Substitutions in a nanobody against an SCP2 domain-containing protein

The target is an SCP2 domain-containing protein from Acetobacteraceae.

Target sequence: MNFAALPARAAAAPGLARWGRHLNATVLVEAGDRAWTLVVRDGVLISADPAAAIMPRFDLALRFAPDGLARFLTSPPPPGWHDLMALMRNGALRVEGNVQPFMAHLFWFKGVLALLREPAA

Starting nanobody, numbered sequentially rather than by an antibody scheme: EVQLVESGGGLVQPGGSLTLSCAASGSGYSIGFMAWYRQAPGKKRELVAGINVGGTAHYMDSVKGRFTISRDNAKNSVYLQMNSLRAEDTAVYYCAALASRGGRVDAYWGQGTLVTVSS

Predicted starting complex, target first:
């Protein structure tokens, strides 16, 4: 998972920032024993770095089950792992903390995370 | 918990129209994003249209220009106007919503309403 490339990919993605108008958050993305901190300001992804090893700071957490994020990122994802609402239905994604930004901007989160997908061979 | 109740499904001829409705209820919950998904036999459940609290809508490519999603925030209700229906639109349609209480958000789903488009 190449989170380091994510800010540049998000800046190049058509329409993504408009899905995130008024979205301002520090977002923890957790997948198994790995975690990343995403900083977003008015829909622009500023940074996407590995989270602090101890007590990472965040407004909002997206906590994926083991392999849940990896399955979402396959090209194409398996049925049931293709969409964030589907992941929540399957118990593969929990969203906690100050959750209003997630509830208001679901398509931004789906779009940003989908930019981690590598092209199929 | 949050309950979602769909209505409006049925049998319609190709080129016809239907309106789906869904009401969300749940004491103490805040309702956010709402959507319609569909699932045809042997297929995955797929997003048809979604709408945020502010009224901004998304559509899957195959329904753009034919389907319109709308919501009434006072009633916590979402609607799907389906026009120019085609046989490939035949599916069970599910209402979905994000709802929060106590700093946690979960996805909630309705029971589904069957739409059949047939000659």
């Amino acid at each position: 998972m190449n989170f380091a490339a994510l800010p540049a990919r998000a800046a190049a993605a058509p329409g993504l920032a408009r899905w995130g108008r008024h979205l301002n958050a520090t977002v923890l993305v957790e997948a198994g024993d790995r975690a990343w901190t995403l900083v977003v300001r008015d829909g622009v992804l500023i940074s996407a770095d590995p989270a602090a090893a101890i007590m990472p700071r965040f407004d909002l957490a997206l906590r994926f089950a083991p392999d849940g994020l990896a399955r979402f990122l396959t090209s194409p994802p398996p049925p049931g792992w293709h969409d964030l609402m589907a992941l929540m239905r399957n118990g593969a994604l929990r969203v906690e903390g100050n959750v209003q930004p997630f509830m208001a901007h679901l398509f931004w989160f789906k779009g940003v995370l989908a930019l981690l997908r590598e092209p199929a061979a | 918990e949050v309950q979602l109740v769909e209505s409006g499904g049925g049998l319609v001829q190709p080129g016809g129209s239907l309106t789906l409705s869904c009401a969300a209820s749940g004491s103490g919950y805040s309702i956010g994003f709402m959507a319609w998904y569909r699932q045809a036999p042997g297929k995955k459940r797929e997003l048809v249209a979604g709408i945020n609290v502010g009224g901004t809508a998304h559509y899957m490519d195959s329904v753009k220009g034919r389907f319109t999603i709308s919501r009434d925030n006072a009633k916590n209700s979402v609607y799907l106007q389906m026009n120019s229906l085609r046989a490939e639109d035949t599916a069970v349609y599910y209402c979905a919503a994000l709802a929060s209480r106590g700093g946690r958000v979960d996805a909630y789903w309705g029971q589904g309403t069957l739409v059949t488009v047939s000659s």

All structures and changes in binding described here come from computation, not from experiment.

1. The binder bearing G103K is predicted to perform like the parent sequence, the best design so far, which at this point is the starting nanobody. In CDR3, lysine keeps the glycine's main-chain hydrogen bond to target G97 and adds packing against that residue. Binder V105 meanwhile loses contact with target F102, which may cancel any gain. The parent sequence is unchanged.

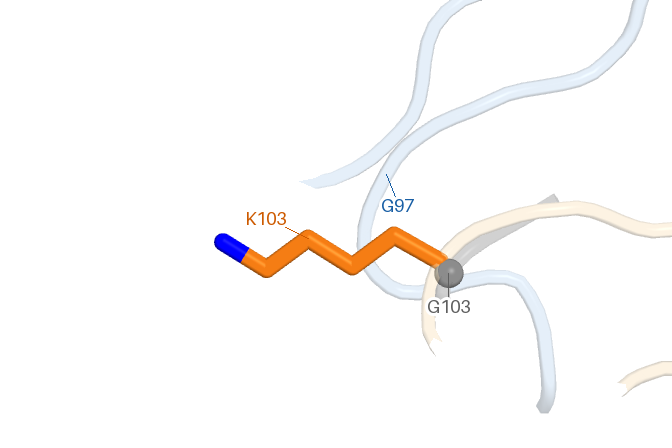
G103K beside target G97, with the old residue in gray, the new one in orange and the target in blue. In every panel, a dashed line is a polar contact in that particular model; the text goes by what most predictions agree on, which may be fewer bonds.

2. L98F in the binder is predicted to give far poorer binding than the parent sequence. The CDR3 leucine sits among target M85, M88, F102, M103 and L106, a hydrophobic patch well suited to an aliphatic side chain. With phenylalanine, the complex cannot be modelled reliably. A rigid ring is probably too large for the space, and leucine stays.

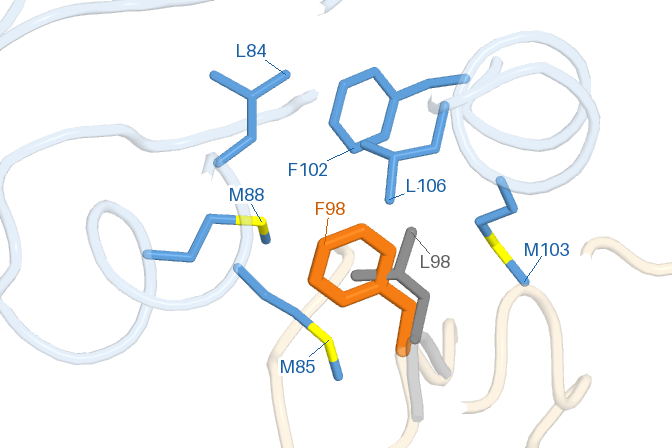
L98F among target L84, M85, M88, F102, M103 and L106.

3. For F33L+V105A, the prediction is better binding. In CDR1, leucine keeps the backbone hydrogen bond to target M103 and the packing against L106 and F107, but gives up M85. In CDR3, alanine keeps the backbone bond to target V95 and still touches V95, V99 and M103, though no longer F102. Smaller side chains may let the backbones settle together more easily, but neither substitution can be credited alone. Both enter the parent sequence.

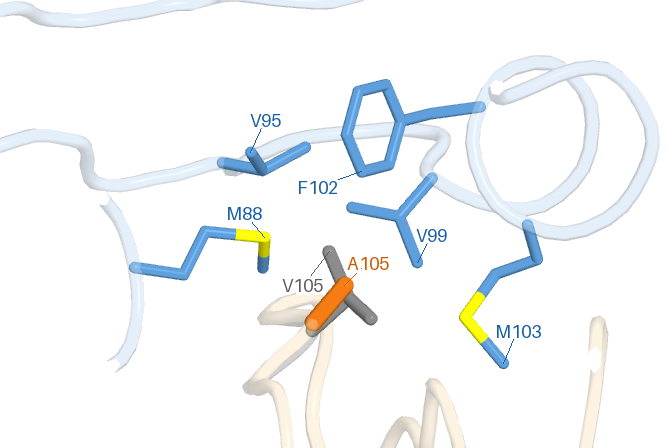
V105A with target M88, V95, V99, F102 and M103.

4. If G103M+A105F is applied to the binder, binding is expected to fall sharply. Phenylalanine reaches further across the hydrophobic patch, adding target M88 and F102, but the backbone bond to target V95 disappears. Methionine loses the bond to target G97 and finds no lasting partner. The ring plausibly pries CDR3 away from the target's strand, at a cost that extra packing cannot repay. Neither substitution is kept.

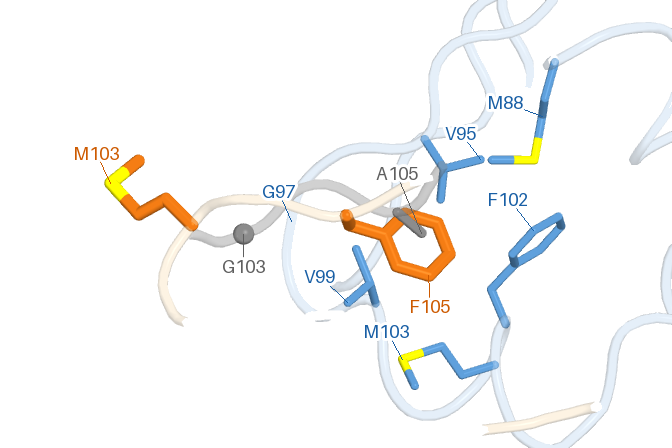
G103M+A105F with target M88, V95, G97, V99, F102 and M103.

5. The G103K variant's modelled affinity, compared with that of the current parent sequence, is higher. Lysine again retains the backbone bond to target G97 and lies against that residue. Unlike in variant 1, no contact is lost elsewhere, as binder position 105, now alanine, has already let go of target F102. The value of a substitution can thus depend on its background. G103K is carried forward.

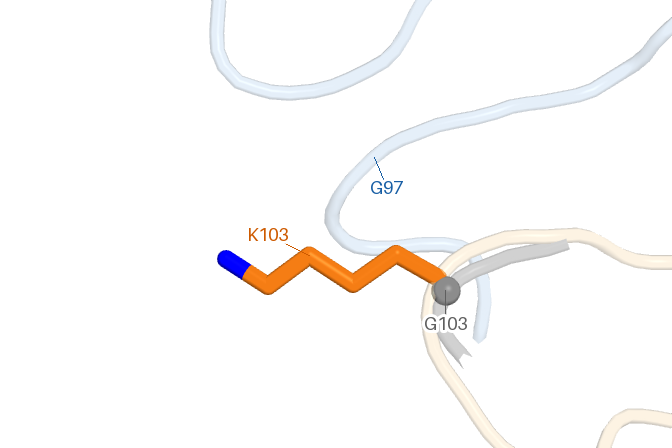
G103K next to target G97.

6. With S30R+G54A, predicted binding stays put. The CDR1 serine only grazes target Q100 and M103, whereas the longer arginine rests against Q100 and hydrogen-bonds to it. Binder S100 also gains a bond to that glutamine. Position 54 in CDR2 has no stable contact before or after. Polar groups must shed water to pair, which may explain why the new bonds bring no clear benefit. The parent sequence stands.

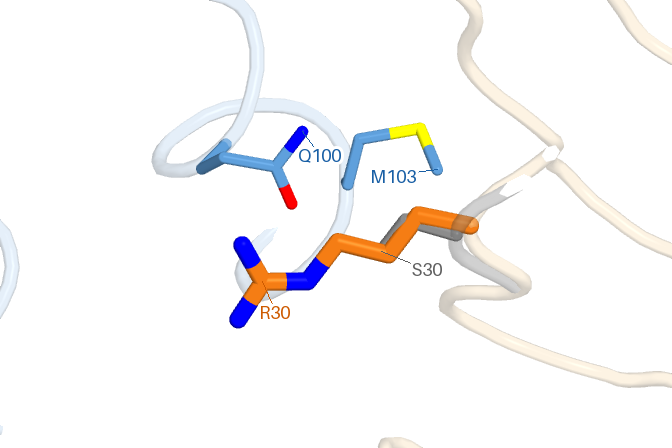
S30R with target Q100 and M103.

7. The binder bearing V53R+S100A is computed to match the parent sequence. Neither valine nor arginine at CDR2 position 53 engages the target steadily, and alanine in CDR3 touches target M103 as serine does. Elsewhere, binder S30 gains a hydrogen bond to target Q100, and framework R45 is no longer near the like charge of target R89. These shifts yield no net advantage, and the pair is not adopted.

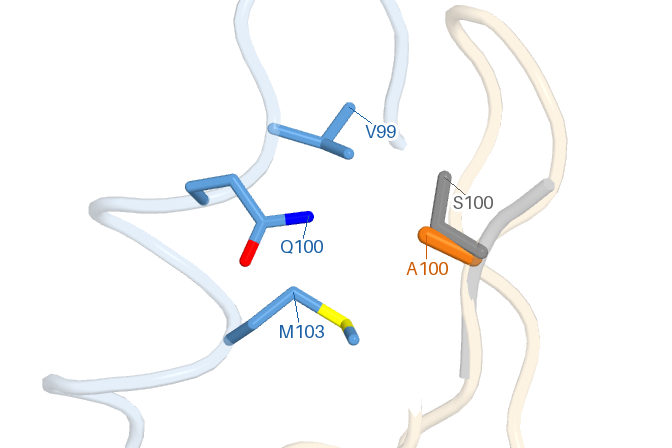
S100A with target V99, Q100 and M103.

8. L33Y+K103N+R104H makes what is predicted to be a much poorer binder. Tyrosine preserves the leucine's contacts and regains target M85, asparagine preserves those with target G97, and histidine leans on target E96, which the CDR3 arginine only brushes. The contacts do not explain the loss. Returning a ring to position 33 or removing positive charge from CDR3 could contribute. The variant is discarded.

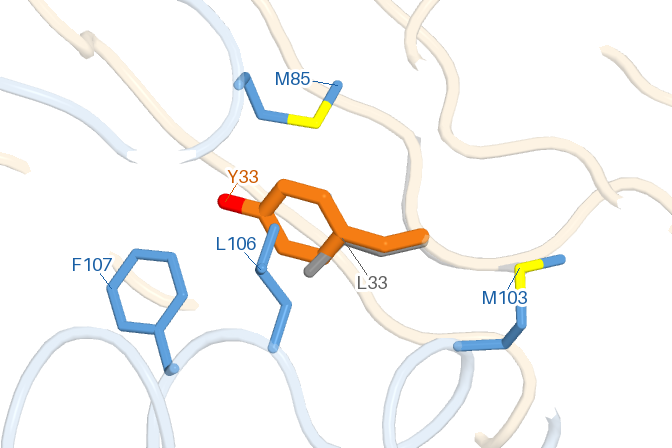
L33Y with target M85, M103, L106 and F107.

9. For A96D+S100K, the prediction is far worse binding. Binder position 96, at the base of CDR3, remains in marginal contact with target M85, while lysine at 100 adds target V99 to the existing M103 contact. Framework W109, however, loses its packing against target M85. Charged groups are probably costly beside this hydrophobic surface, although the two effects cannot be separated. Both substitutions are dropped.

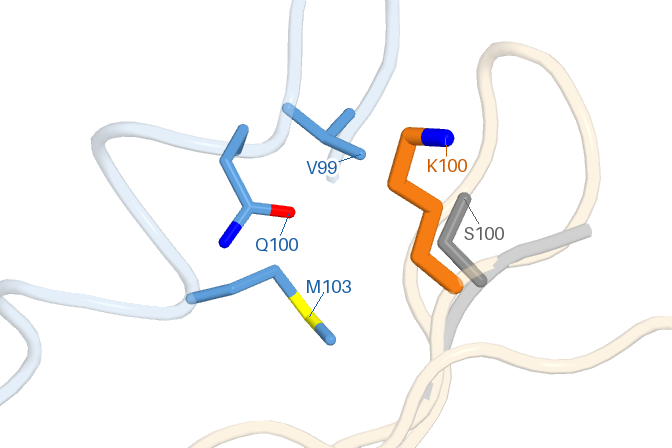
S100K with target V99, Q100 and M103.

10. If G50N+N52G is applied, computed binding goes down steeply. In the parent sequence, these CDR2 residues lightly touch target F107 and A104, respectively. The variant has no dependable binding geometry, so its contacts are unknown. Asparagine may crowd a site where glycine fits, and the new glycine may loosen the loop. The parent sequence is retained.

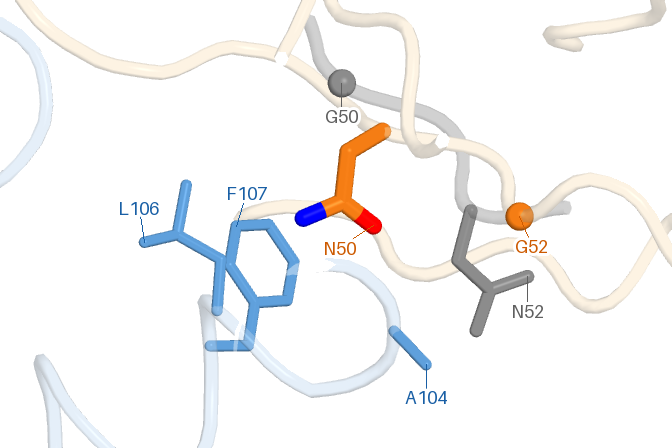
G50N+N52G with target A104, L106 and F107.

11. The G32W+G50F+R104N variant's predicted affinity is much lower than that of the parent sequence. The original residues make only glancing contacts: G32 in CDR1 with target M103, G50 with target F107, and R104 with target V95, E96 and V99. No trustworthy complex emerges after the change. A glycine near an interface does not necessarily mark a cavity, and these sites may lack room for aromatic rings. Nothing is carried forward.

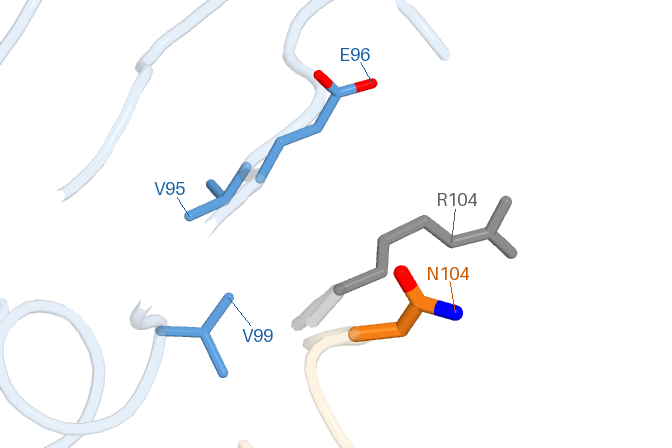
R104N with target V95, E96 and V99.

12. With H58V+A99W+K103S, modelled binding drops a long way. Valine in CDR2 still meets target W19 and F107, tryptophan in CDR3 merely skims target M103 as alanine does, and serine keeps the interactions with target G97. Binder A105 loses target M103, while binder R45 ceases to lie near target R89. The tryptophan might distort CDR3, but the contacts account poorly for so large a loss. The variant is set aside.

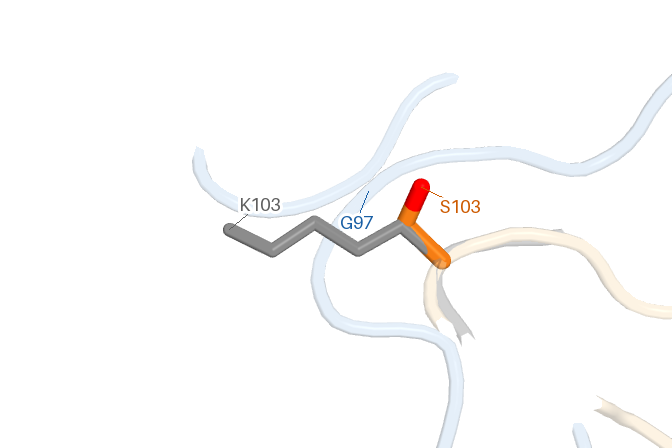
K103S beside target G97.

13. The binder bearing T56I+K103G is predicted to underperform the parent sequence. Isoleucine in CDR2 lies against target W19 just as threonine does. Glycine retains the backbone bond to target G97 but gives up the packing, and binder S100 gains a bond to target Q100. The decline is consistent with undoing variant 5, though T56I may share responsibility. The binder keeps T56 and K103.

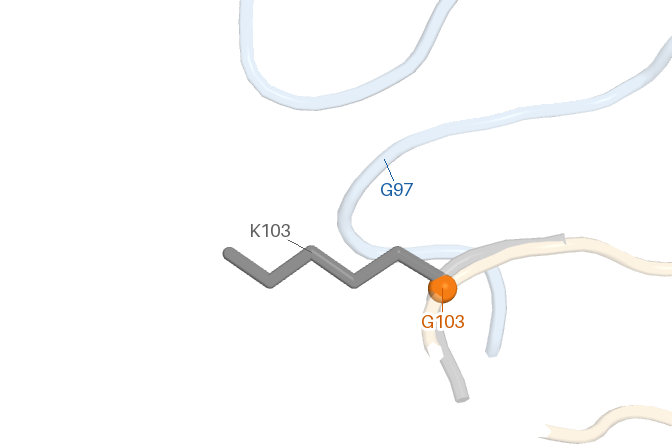
K103G beside target G97.

14. S30R+V53R+G54A is expected to give a better binder than the parent sequence. Arginine at 30 turns a faint contact with target Q100 into a hydrogen bond, and binder S100 bonds to the same glutamine. Positions 53 and 54 still make no persistent contact. The same bonds appear without benefit in variant 6, which lacks only V53R, yet V53R brings no gain in variant 7. The combination seems to matter, for reasons the contacts do not reveal. All three join the parent sequence.

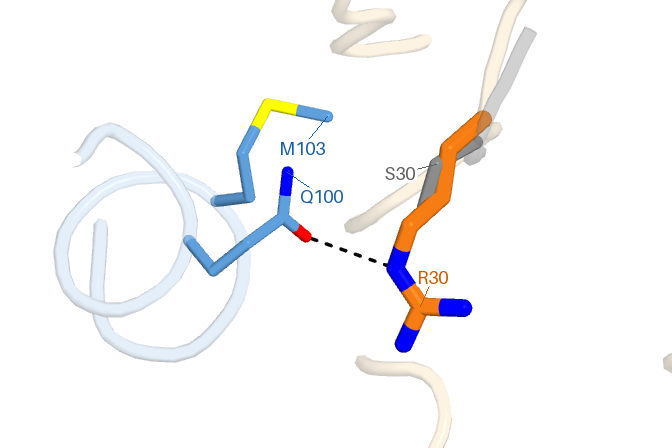
S30R near target Q100 and M103.

15. For S100F, the prediction is much weaker binding. Phenylalanine keeps target M103 and adds V99, and binder R104 picks up target R94, but binder positions 30 and 100 both lose their hydrogen bonds to target Q100. Since the earlier variant with alanine here holds level and the one with lysine does not, bulk is a likelier cause than the missing hydroxyl alone. Serine stays.

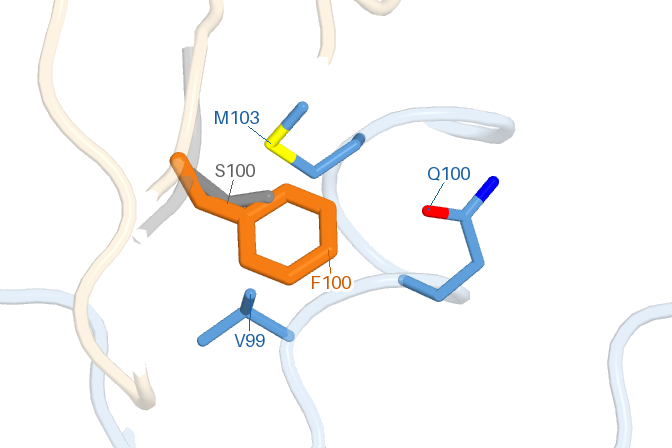
S100F with target V99, Q100 and M103.

16. If I31L+L98F+R104S is applied, binding is predicted to fall greatly. In the parent sequence, I31 in CDR1 scarcely reaches target M103 and R104 skirts target V95 and V99, whereas L98 is central to the hydrophobic patch. The variant cannot be placed on the target with confidence. L98F alone has this effect in variant 2, making it the probable cause. None of the three is kept.

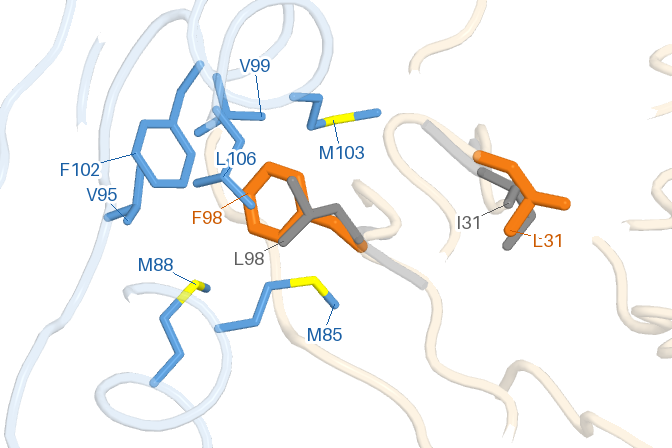
I31L+L98F with target M85, M88, V95, V99, F102, M103 and L106.

17. The A57M+D106V+A107F variant's computed affinity is far below that of the parent sequence. Before the change, A57 in CDR2 and D106 in CDR3 lie at the fringes of target W19 and M88, respectively, and A107 fits against target M85 and M88. Afterward, the arrangement of the complex is uncertain. Overfilling the space at binder position 107 is one plausible explanation, although no variant isolates it. The parent sequence is unchanged.

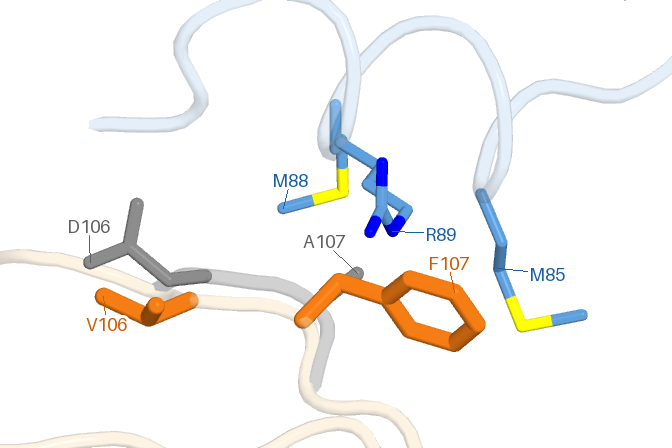
D106V+A107F with target M85, M88 and R89.

18. With N52G, predicted binding goes down. In the current parent sequence, this CDR2 asparagine hydrogen-bonds to the backbone of target A104. Glycine has no side chain to offer and makes no lasting contact. The single substitution suggests that the amide is a useful anchor, though added loop flexibility could also play a part. Asparagine is retained.

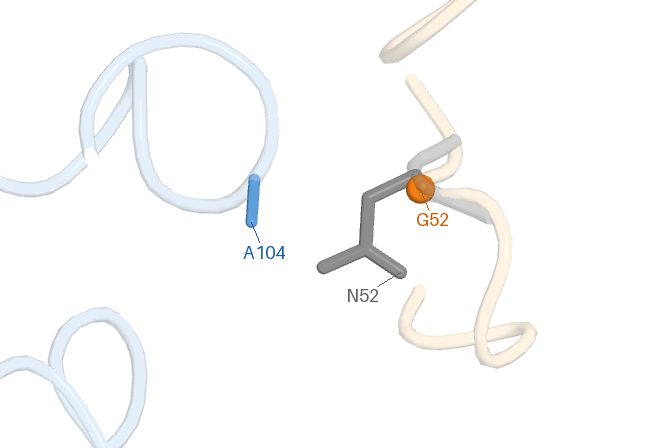
N52G beside target A104.

19. The binder bearing R30Y+K103L is predicted to perform about as well as the parent sequence. Tyrosine maintains the hydrogen bond to target Q100 and adds packing against Q100 and M103, while binder S100 loses its bond to the glutamine. Leucine reproduces the lysine's backbone bond and packing with target G97, suggesting that positive charge is not essential there. The pair is not adopted.

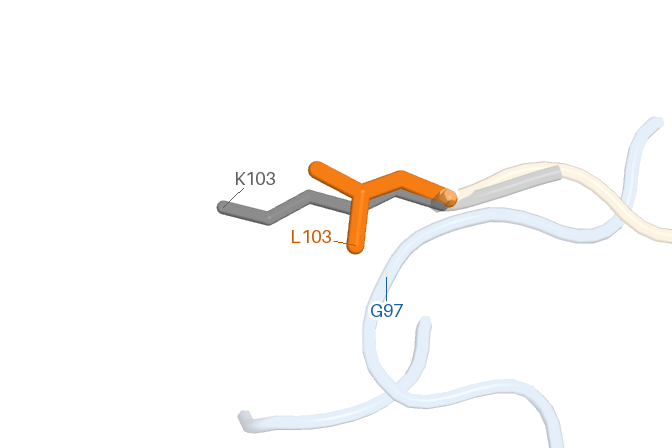
K103L beside target G97.

The best design overall is variant 14, which carries S30R+F33L+V53R+G54A+G103K+V105A. It is predicted to bind far better than the starting nanobody, and its interface is modelled with confidence.

Final sequence: EVQLVESGGGLVQPGGSLTLSCAASGSGYRIGLMAWYRQAPGKKRELVAGINRAGTAHYMDSVKGRFTISRDNAKNSVYLQMNSLRAEDTAVYYCAALASRGKRADAYWGQGTLVTVSS

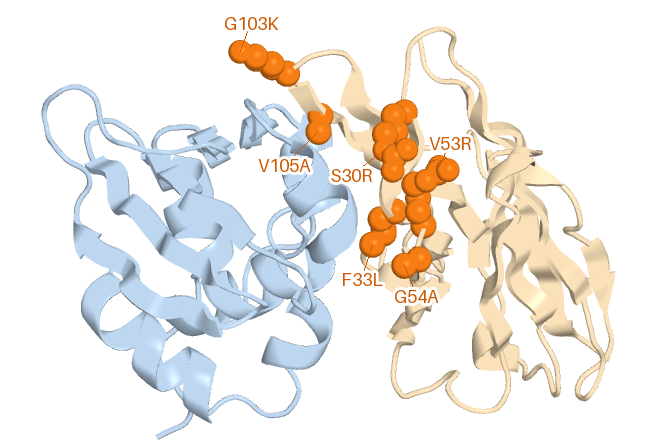
The final complex, with the target in pale blue, the binder in pale orange and the side chains that differ from the start as orange spheres.

The predictions favor a binder that covers the target's hydrophobic helical surface without overfilling it. Binder position 98 is best left as leucine, among target M85, M88, F102, M103 and L106. Around it, the favored design has leucine at 33 and alanine at 105 and 107. Binder Y37 and W109 also cover target M85, while binder L47, T56 and H58 meet the patch formed by target W19 and F107, although none of these is tested alone.

At the edges, the predictions favor preserving the backbone bonds from binder positions 33, 103 and 105 to target M103, G97 and V95, respectively. Binder position 103 suits a side chain that packs, such as lysine or apparently leucine. Position 52 prefers asparagine to glycine, position 100 should stay small, and position 30 accommodates arginine or tyrosine as a hydrogen-bond partner for target Q100, with the arginine's gain appearing only alongside V53R+G54A.

The clearest things to avoid are phenylalanine at binder positions 98 and 100. Combined substitutions also caution, less directly, against bulk at 32, 50, 99, 105 and 107, and against charge at 96 and 100. On this target, extra contacts are not expected to help when they displace the hydrogen bonds and close fit already in place.